The starting design is a 120-residue nanobody that sits against the helices and loops of a DUF1292 domain-containing protein from Gemella. All structures and outcomes here come from a structural model and remain unverified by experiment.

Target sequence: MISEKFKEYIFIDEENDIIKGRMVRYRFPNGYGASVIEGEDSYGLELLVLEFSESDYGDTATEFTDDVMGFIDDEELDEILERISRLGEDGKEDS

Starting nanobody: QVQLQESGGGLVQAGGSLRLSCAASGSTSGISFMGWYRQAPGKEREFVAGINSHGSTFYADSVKGRFTISRDNDTVYLQMNSLKPEDTAVYYCAARSLLSSPRSLFSEYWGQGTQVTVSS

Predicted structure:
Amino acid sequence: MISEKFKEYIFIDEENDIIKGRMVRYRFPNGYGASVIEGEDSYGLELLVLEFSESDYGDTATEFTDDVMGFIDDEELDEILERISRLGEDGKEDS
Amino acid sequence: QVQLQESGGGLVQAGGSLRLSCAASGSTSGISFMGWYRQAPGKEREFVAGINSHGSTFYADSVKGRFTISRDNDTVYLQMNSLKPEDTAVYYCAARSLLSSPRSLFSEYWGQGTQVTVSS
């Protein structure tokens, strides 16, 4: 659940007693990120896309989905984080 | 886009076996997950088994040890052994495809469903 490729973007890494597992949050310069969890009842890694327009902790990026994306392993995590980091690439976010 | 074609459903006695297949076609390079869900009449659809693009497998507790998911290229197989009447349902193949879009990160695709009936 720690991406070696994107570990420099981690801003939260904590154990969570409610999920009985670990939560890691990533923040990218484009204003998006991810909350990644792995707990006792999860199917692999579970990922929620974050938006940082209103808080430094991050809120669900509701323009994409409210749903958690499950069934993720460490290799697929890198692919998903890459796509999130490129949202609004080529300046579309500024316009 | 992605099209999913299911096959292998049918009628079987309890304790028997069936093998479901799901072939994906179209723009399949972005598929990050393929799996099976099932729905019995009057019940909610539930996850059964899945496999991601890197070969990791996932199973609902109700089918662990009886069902095995596997993949060969863009075709996913569900081997169902020791079938019970409670396994009677329409089985749906589903796929998740990751997108490179600022408006949507993924799309989901569903097959038409295949009936599995397990008689006691």

Residues are numbered sequentially along each chain, not by an antibody scheme. The binder's Phe33, Phe47 and Phe58 gather around the target's Phe71, the latter two also meeting Tyr43. CDR1 and CDR2 hydrogen-bond to the target's acidic Asp73, Glu75, Glu76 and Glu79, while CDR3 covers its Met69, Ile80, Arg83 and Ile84. Each round makes substitutions in the template, the best design so far.

What do p.Gly30Ser in CDR1 and p.Phe58Tyr in CDR2 do? They are predicted to be tolerated, with no clear gain, so the template stays. Position 30 has no lasting target contact either way. Tyr58 keeps the ring against the target's Tyr43 and Phe71 and also reaches Gly44.

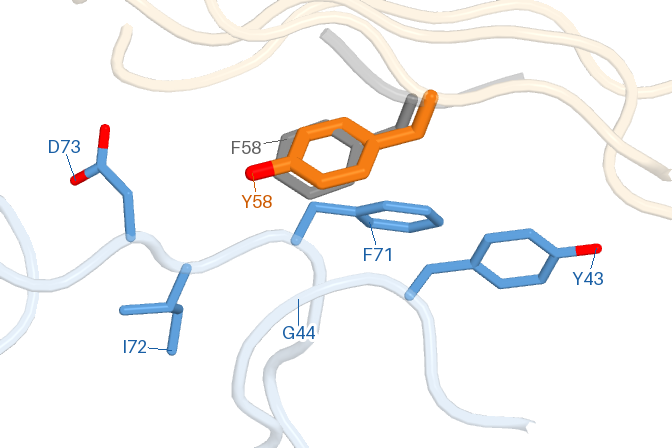
Here p.Phe58Tyr is shown beside the target's Tyr43, Gly44 and Phe71, with the old side chain gray, the new one orange and target residues blue. Throughout, dashed lines are the polar contacts of just the one model drawn; some don't hold up in repeat predictions, and the text doesn't count them.

How does p.Phe58Pro fare with p.Ser100Pro and p.Arg103Asn in CDR3? The trio is predicted to destabilize the complex severely and is dropped. The model cannot place this variant reliably. Ser100 and Arg103 only graze the target in the template, so losing the ring against its Tyr43 and Phe71 is a plausible cause.

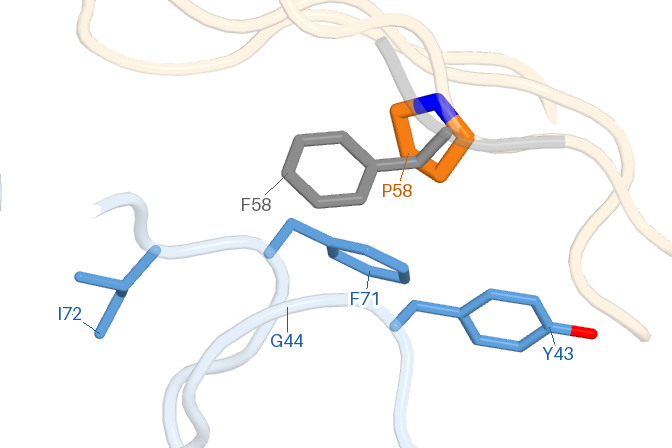
The p.Phe58Pro site is shown with the target's Tyr43 and Phe71.

What follows from p.Ser32Asn and p.Phe33Gly in CDR1? The variant is predicted to bind more weakly and is set aside, its position on the target uncertain. In the template, Ser32 hydrogen-bonds to the target's Glu76 and Phe33 rests on its Phe71. Glycine has no side chain to supply that packing, though either substitution could contribute.

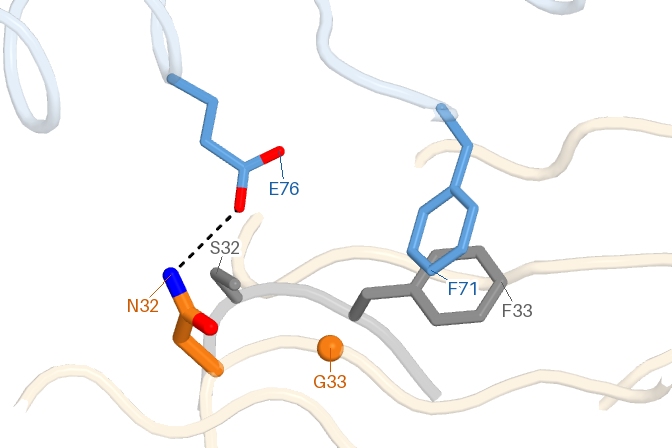
Both p.Ser32Asn and p.Phe33Gly appear with the target's Phe71 and Glu76.

What about p.Arg96Lys and p.Pro102Tyr in CDR3? This pair is computed to be unfavorable and is not kept. No dependable binding arrangement emerges. Arg96 lies on the target's Met69, hydrogen-bonds to the Gly70 backbone and forms a salt bridge with Glu76; lysine keeps the charge but may not reproduce the geometry. Pro102 makes little contact, yet could help shape the loop.

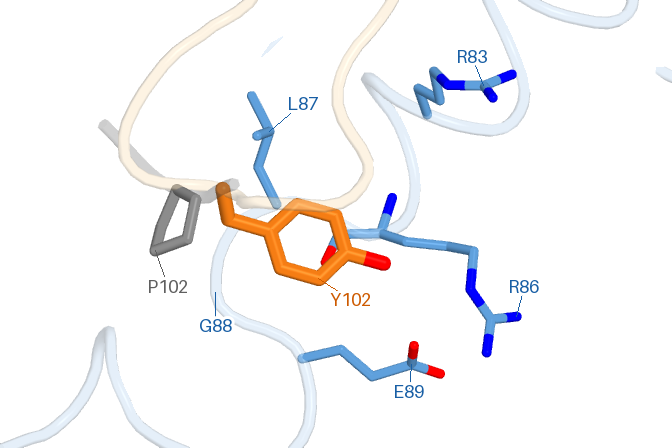
The variant is laid onto the template's pose to show p.Pro102Tyr near the target's Arg83, Leu87 and Gly88.

What happens when p.Ser32Gln accompanies p.Phe58Tyr? Together they are predicted to stabilize the complex, and the variant becomes the template. Gln32 keeps serine's hydrogen bond to the target's Glu76 and adds one to the Phe71 backbone, while Tyr58 preserves the aromatic packing. The binder's Ser53 gains a bond to Glu76 and its Pro102 a backbone bond to Gly88, although Arg96 loses its salt bridge. Since Tyr58 brought no clear gain earlier, glutamine's longer reach may matter, but it is not tested alone.

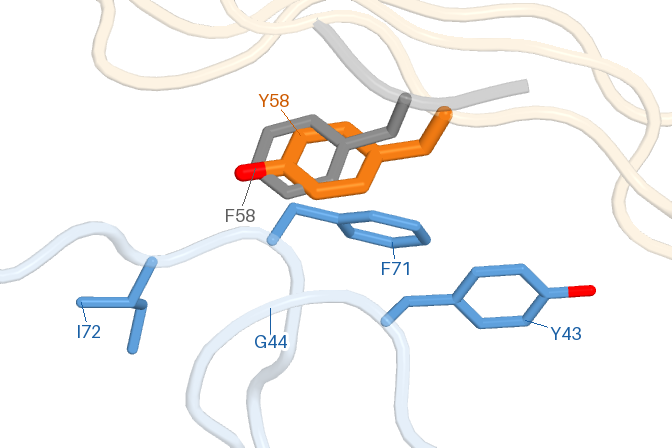
This view shows p.Phe58Tyr with the target's Tyr43, Gly44 and Phe71.

How do p.Ser97Glu, p.Ser101Arg and p.Pro102Leu affect CDR3? They are predicted to be damaging and are discarded. Neither new charge finds a steady partner. Leu102 merely brushes the target's Phe64 and Leu87, giving up proline's backbone bond to Gly88 and its packing on Asp90. The binder's Ser56 regains a bond to the target's Asp73, apparently too little to compensate.

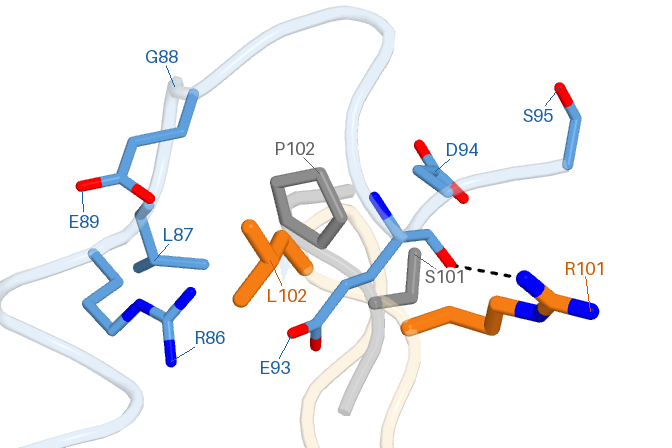
The substitutions p.Pro102Leu and p.Ser101Arg are drawn with the target's Leu87, Gly88 and Glu89.

What comes of p.Ser100Thr and p.Phe106Tyr, also in CDR3? The variant is predicted to bind more tightly, and both substitutions are carried forward. Tyr106 still lies on the target's Met69 but now also packs against Thr65 and hydrogen-bonds to it, as suits a ring with a polar tip. Thr100, like serine, only skims the target's Arg83, so tyrosine seems the likelier contributor. In CDR2, Ser56 gains a bond to the target's Asp73 as His54 loses one.

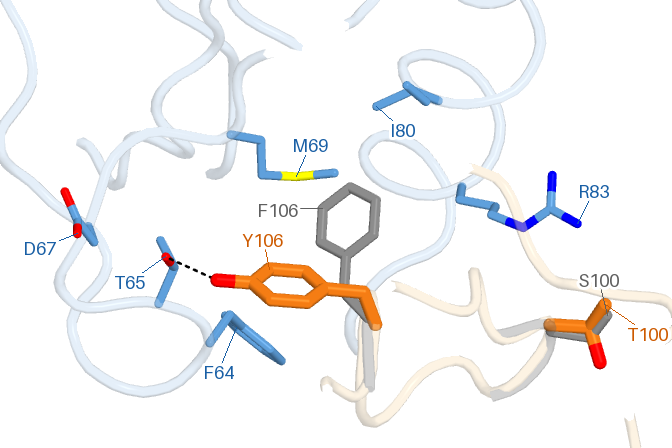
Here p.Phe106Tyr and p.Ser100Thr appear with the target's Thr65, Met69 and Arg83.

Where do p.Tyr58Pro and p.Ser101Asn lead? They are computed to be strongly unfavorable, leaving the template unchanged. The model settles on no trustworthy placement. Ser101 has only a glancing contact with the target's Leu87, whereas proline again removes the ring facing Tyr43 and Phe71 and may also distort the binder's backbone.

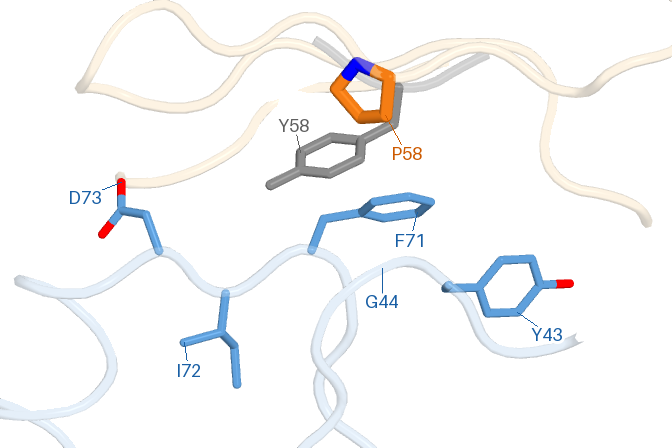
The view centers on p.Tyr58Pro and the target's Tyr43 and Phe71.

What is the effect of p.Arg96Ser with p.Leu98Ile? Binding is predicted to be much weaker, and neither is retained. How the variant sits is unresolved. Serine is probably too short to replace Arg96 at the target's Met69 and Gly70. Isoleucine branches closer to the backbone than leucine and may fit differently against the target's helical Glu79, Ile80 and Arg83.

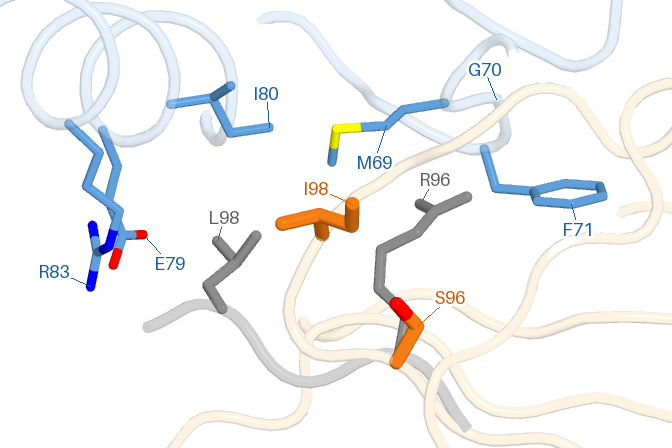
Laid onto the template's pose, p.Leu98Ile and p.Arg96Ser are shown with the target's Met69, Gly70, Ile80 and Arg83.

How does CDR3 respond to p.Ser101Gly and p.Pro102His? The pair is predicted to destabilize the complex and is passed over. Gly101 hardly meets the target. His102 lacks proline's backbone bond to the target's Gly88 and its packing on Glu89 and Asp90, and the binder's Arg103 loses a salt bridge with Asp90. A less rigid loop may explain these losses.

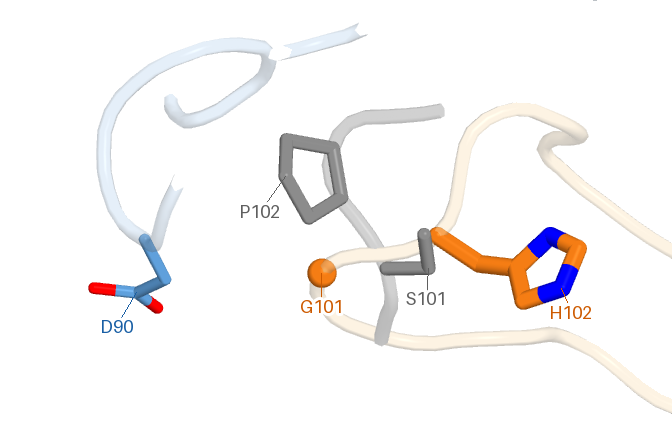
With the old binder laid onto the new pose, p.Pro102His and p.Ser101Gly are shown with the target's Asp90.

What do p.Gly30Ser, p.Ser56Thr and p.Leu99His, one in each CDR, do together? They are predicted to be advantageous, and all enter the template. The contacts explain little. Ser30 has no stable partner, Thr56 keeps serine's hydrogen bond to the target's Asp73, and His99 keeps the backbone bond to its Arg83. The binder's His54 does regain its bond to Asp73, but no single substitution can be credited.

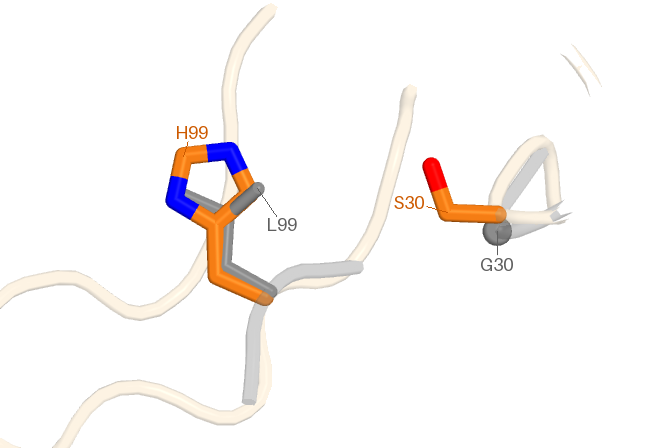
The substitutions p.Leu99His and p.Gly30Ser are shown, with no target residue near enough to draw.

What results from p.Leu98Val, p.Pro102Gly and p.Tyr106Val? This set is predicted to be highly damaging and is abandoned. Val98 gives up leucine's snug contact with the target's Ile80 and Arg83, and Val106 keeps Met69 but loses Thr65. Gly102 bonds to the target's Arg83 instead of Gly88. The binder's Leu105 also leaves Ile84, so the smaller residues probably underfill this surface, despite a new bond from Tyr58 to the target's Phe71 backbone.

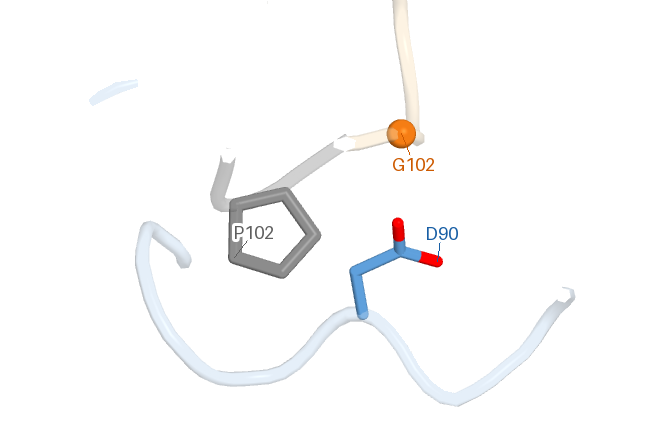
The old binder is laid onto the new pose to show p.Pro102Gly with the target's Asp90.

How do p.Phe33Tyr, p.Tyr58Glu and p.Tyr106Gly turn out? The variant is predicted to bind far more weakly and goes no further. Its docking is too uncertain to read contacts from. Glu58 replaces the ring at the target's Tyr43 and Phe71 with a negative charge near an acidic surface, and Gly106 removes the ring at Thr65 and Met69. These changes could mask any effect of Tyr33 at the target's Phe71.

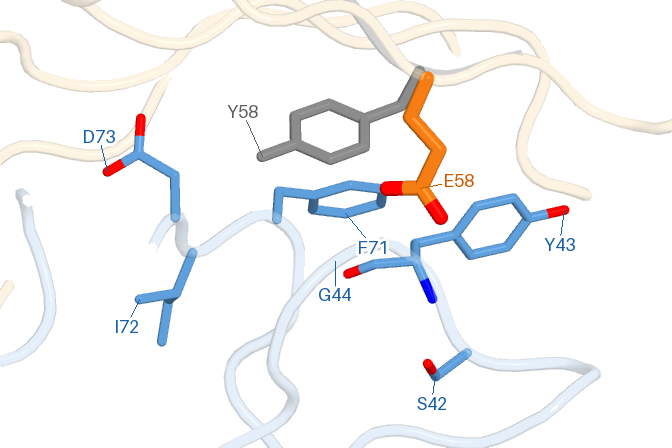
The variant is laid onto the template's pose, showing p.Tyr58Glu with the target's Tyr43, Phe71 and Asp73.

What about p.Ser53Asp in CDR2 with p.Arg103Lys in CDR3? The combination is computed to be unfavorable, so the template stands. Lys103 reaches the target's Gly91 and forms a salt bridge with Asp94, where arginine only grazed Phe64. Asp53, however, loses serine's hydrogen bond to the target's Glu76, plausibly because the like charges repel.

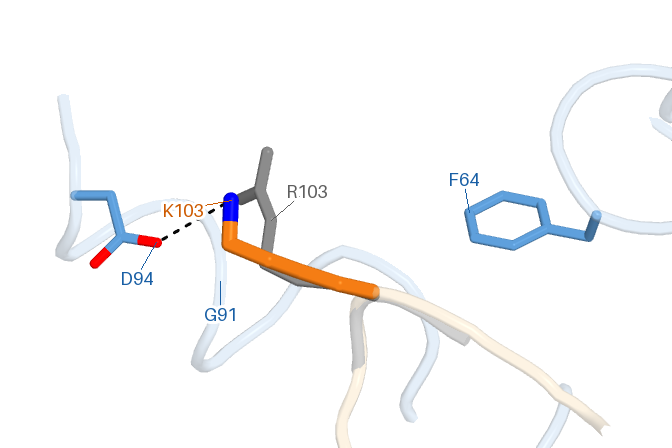
Here p.Arg103Lys is drawn with the target's Phe64, Gly91 and Asp94.

What changes with p.Tyr59Ala in CDR2 and p.Leu105Phe in CDR3? They are predicted to destabilize the complex greatly and are not adopted. Position 59 scarcely touches the target's Tyr43 either way. Phe105 adds the target's Val49, Phe64, Met69 and Ile80 to leucine's Arg83 and Ile84. Although some other contacts form too, the binder loses the bonds from His54 to Asp73, His99 to Arg83 and Pro102 to Gly88. The larger ring may displace CDR3, or Tyr59 may support the nanobody's fold.

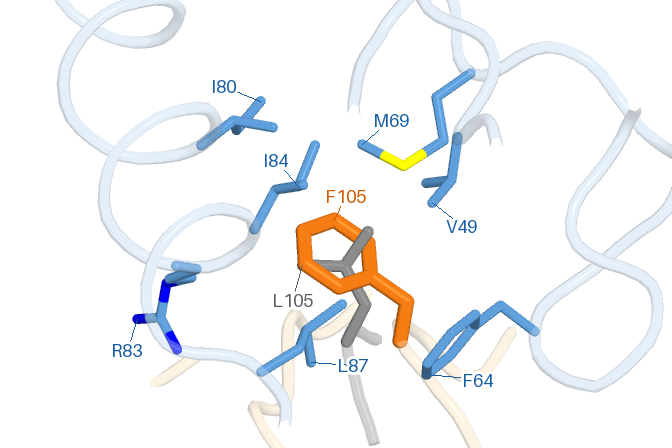
The view shows p.Leu105Phe among the target's Val49, Phe64, Met69, Ile80 and Ile84.

How does p.Tyr59Met fare with p.Arg96Gln? Much weaker binding is predicted, and the template is kept. Met59 remains peripheral. Gln96 holds the bond to the target's Gly70 backbone but loses the packing on Met69 and the positive charge, while the binder's Glu108 comes near the like-charged target residue Asp67. Tyr58 gains a bond to the target's Phe71 backbone, but Ser53, Pro102 and Tyr106 lose their hydrogen bonds to the target.

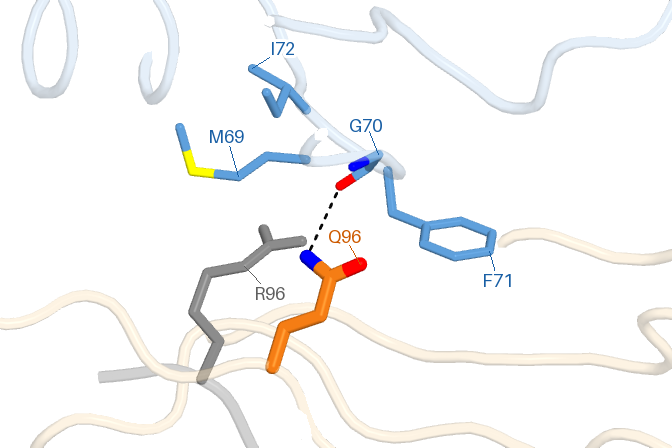
The substitution p.Arg96Gln appears with the target's Met69, Gly70 and Phe71.

The best design overall carries p.Gly30Ser, p.Ser32Gln, p.Ser56Thr, p.Phe58Tyr, p.Leu99His, p.Ser100Thr and p.Phe106Tyr. It is predicted to bind much more tightly than the start, with moderate confidence in the modelled interface.

Final nanobody: QVQLQESGGGLVQAGGSLRLSCAASGSTSSIQFMGWYRQAPGKEREFVAGINSHGTTYYADSVKGRFTISRDNDTVYLQMNSLKPEDTAVYYCAARSLHTSPRSLYSEYWGQGTQVTVSS

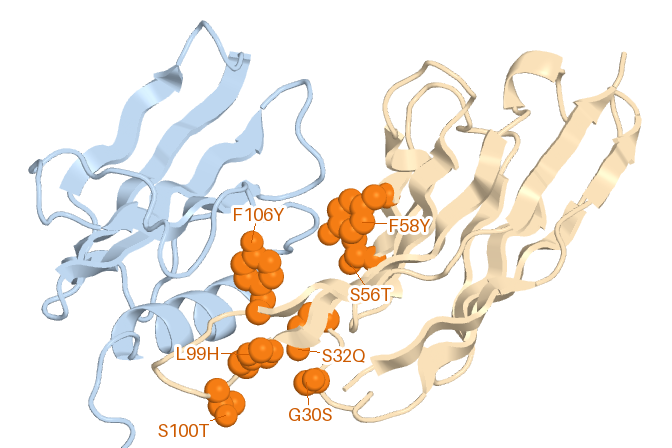
The final complex has the target in pale blue, the binder in pale orange and the side chains that differ from the start as orange spheres.

The predictions favor aromatic rings at binder positions 33, 47 and 58 around the target's Phe71 and Tyr43. Beside its acidic Asp73, Glu75 and Glu76, they favor the hydrogen-bond donors Asn52, Ser53, His54 and Thr56. Gln32 arrives with an improvement, though its contacts do not persist in the final model. In CDR3, they favor Arg96 at the target's Met69 and Gly70, Leu98 and Leu105 against its helix around Arg83, Pro102 at Gly88, and Tyr106 at Thr65 and Met69.

Because substitutions come in groups, the cautions are inferences: avoid removing the interface rings, putting acids at binder positions 53 or 58, replacing Arg96, Pro102 or Tyr59, and reshaping the leucines at 98 and 105. Extra contacts do not ensure tighter predicted binding when existing hydrogen bonds are lost.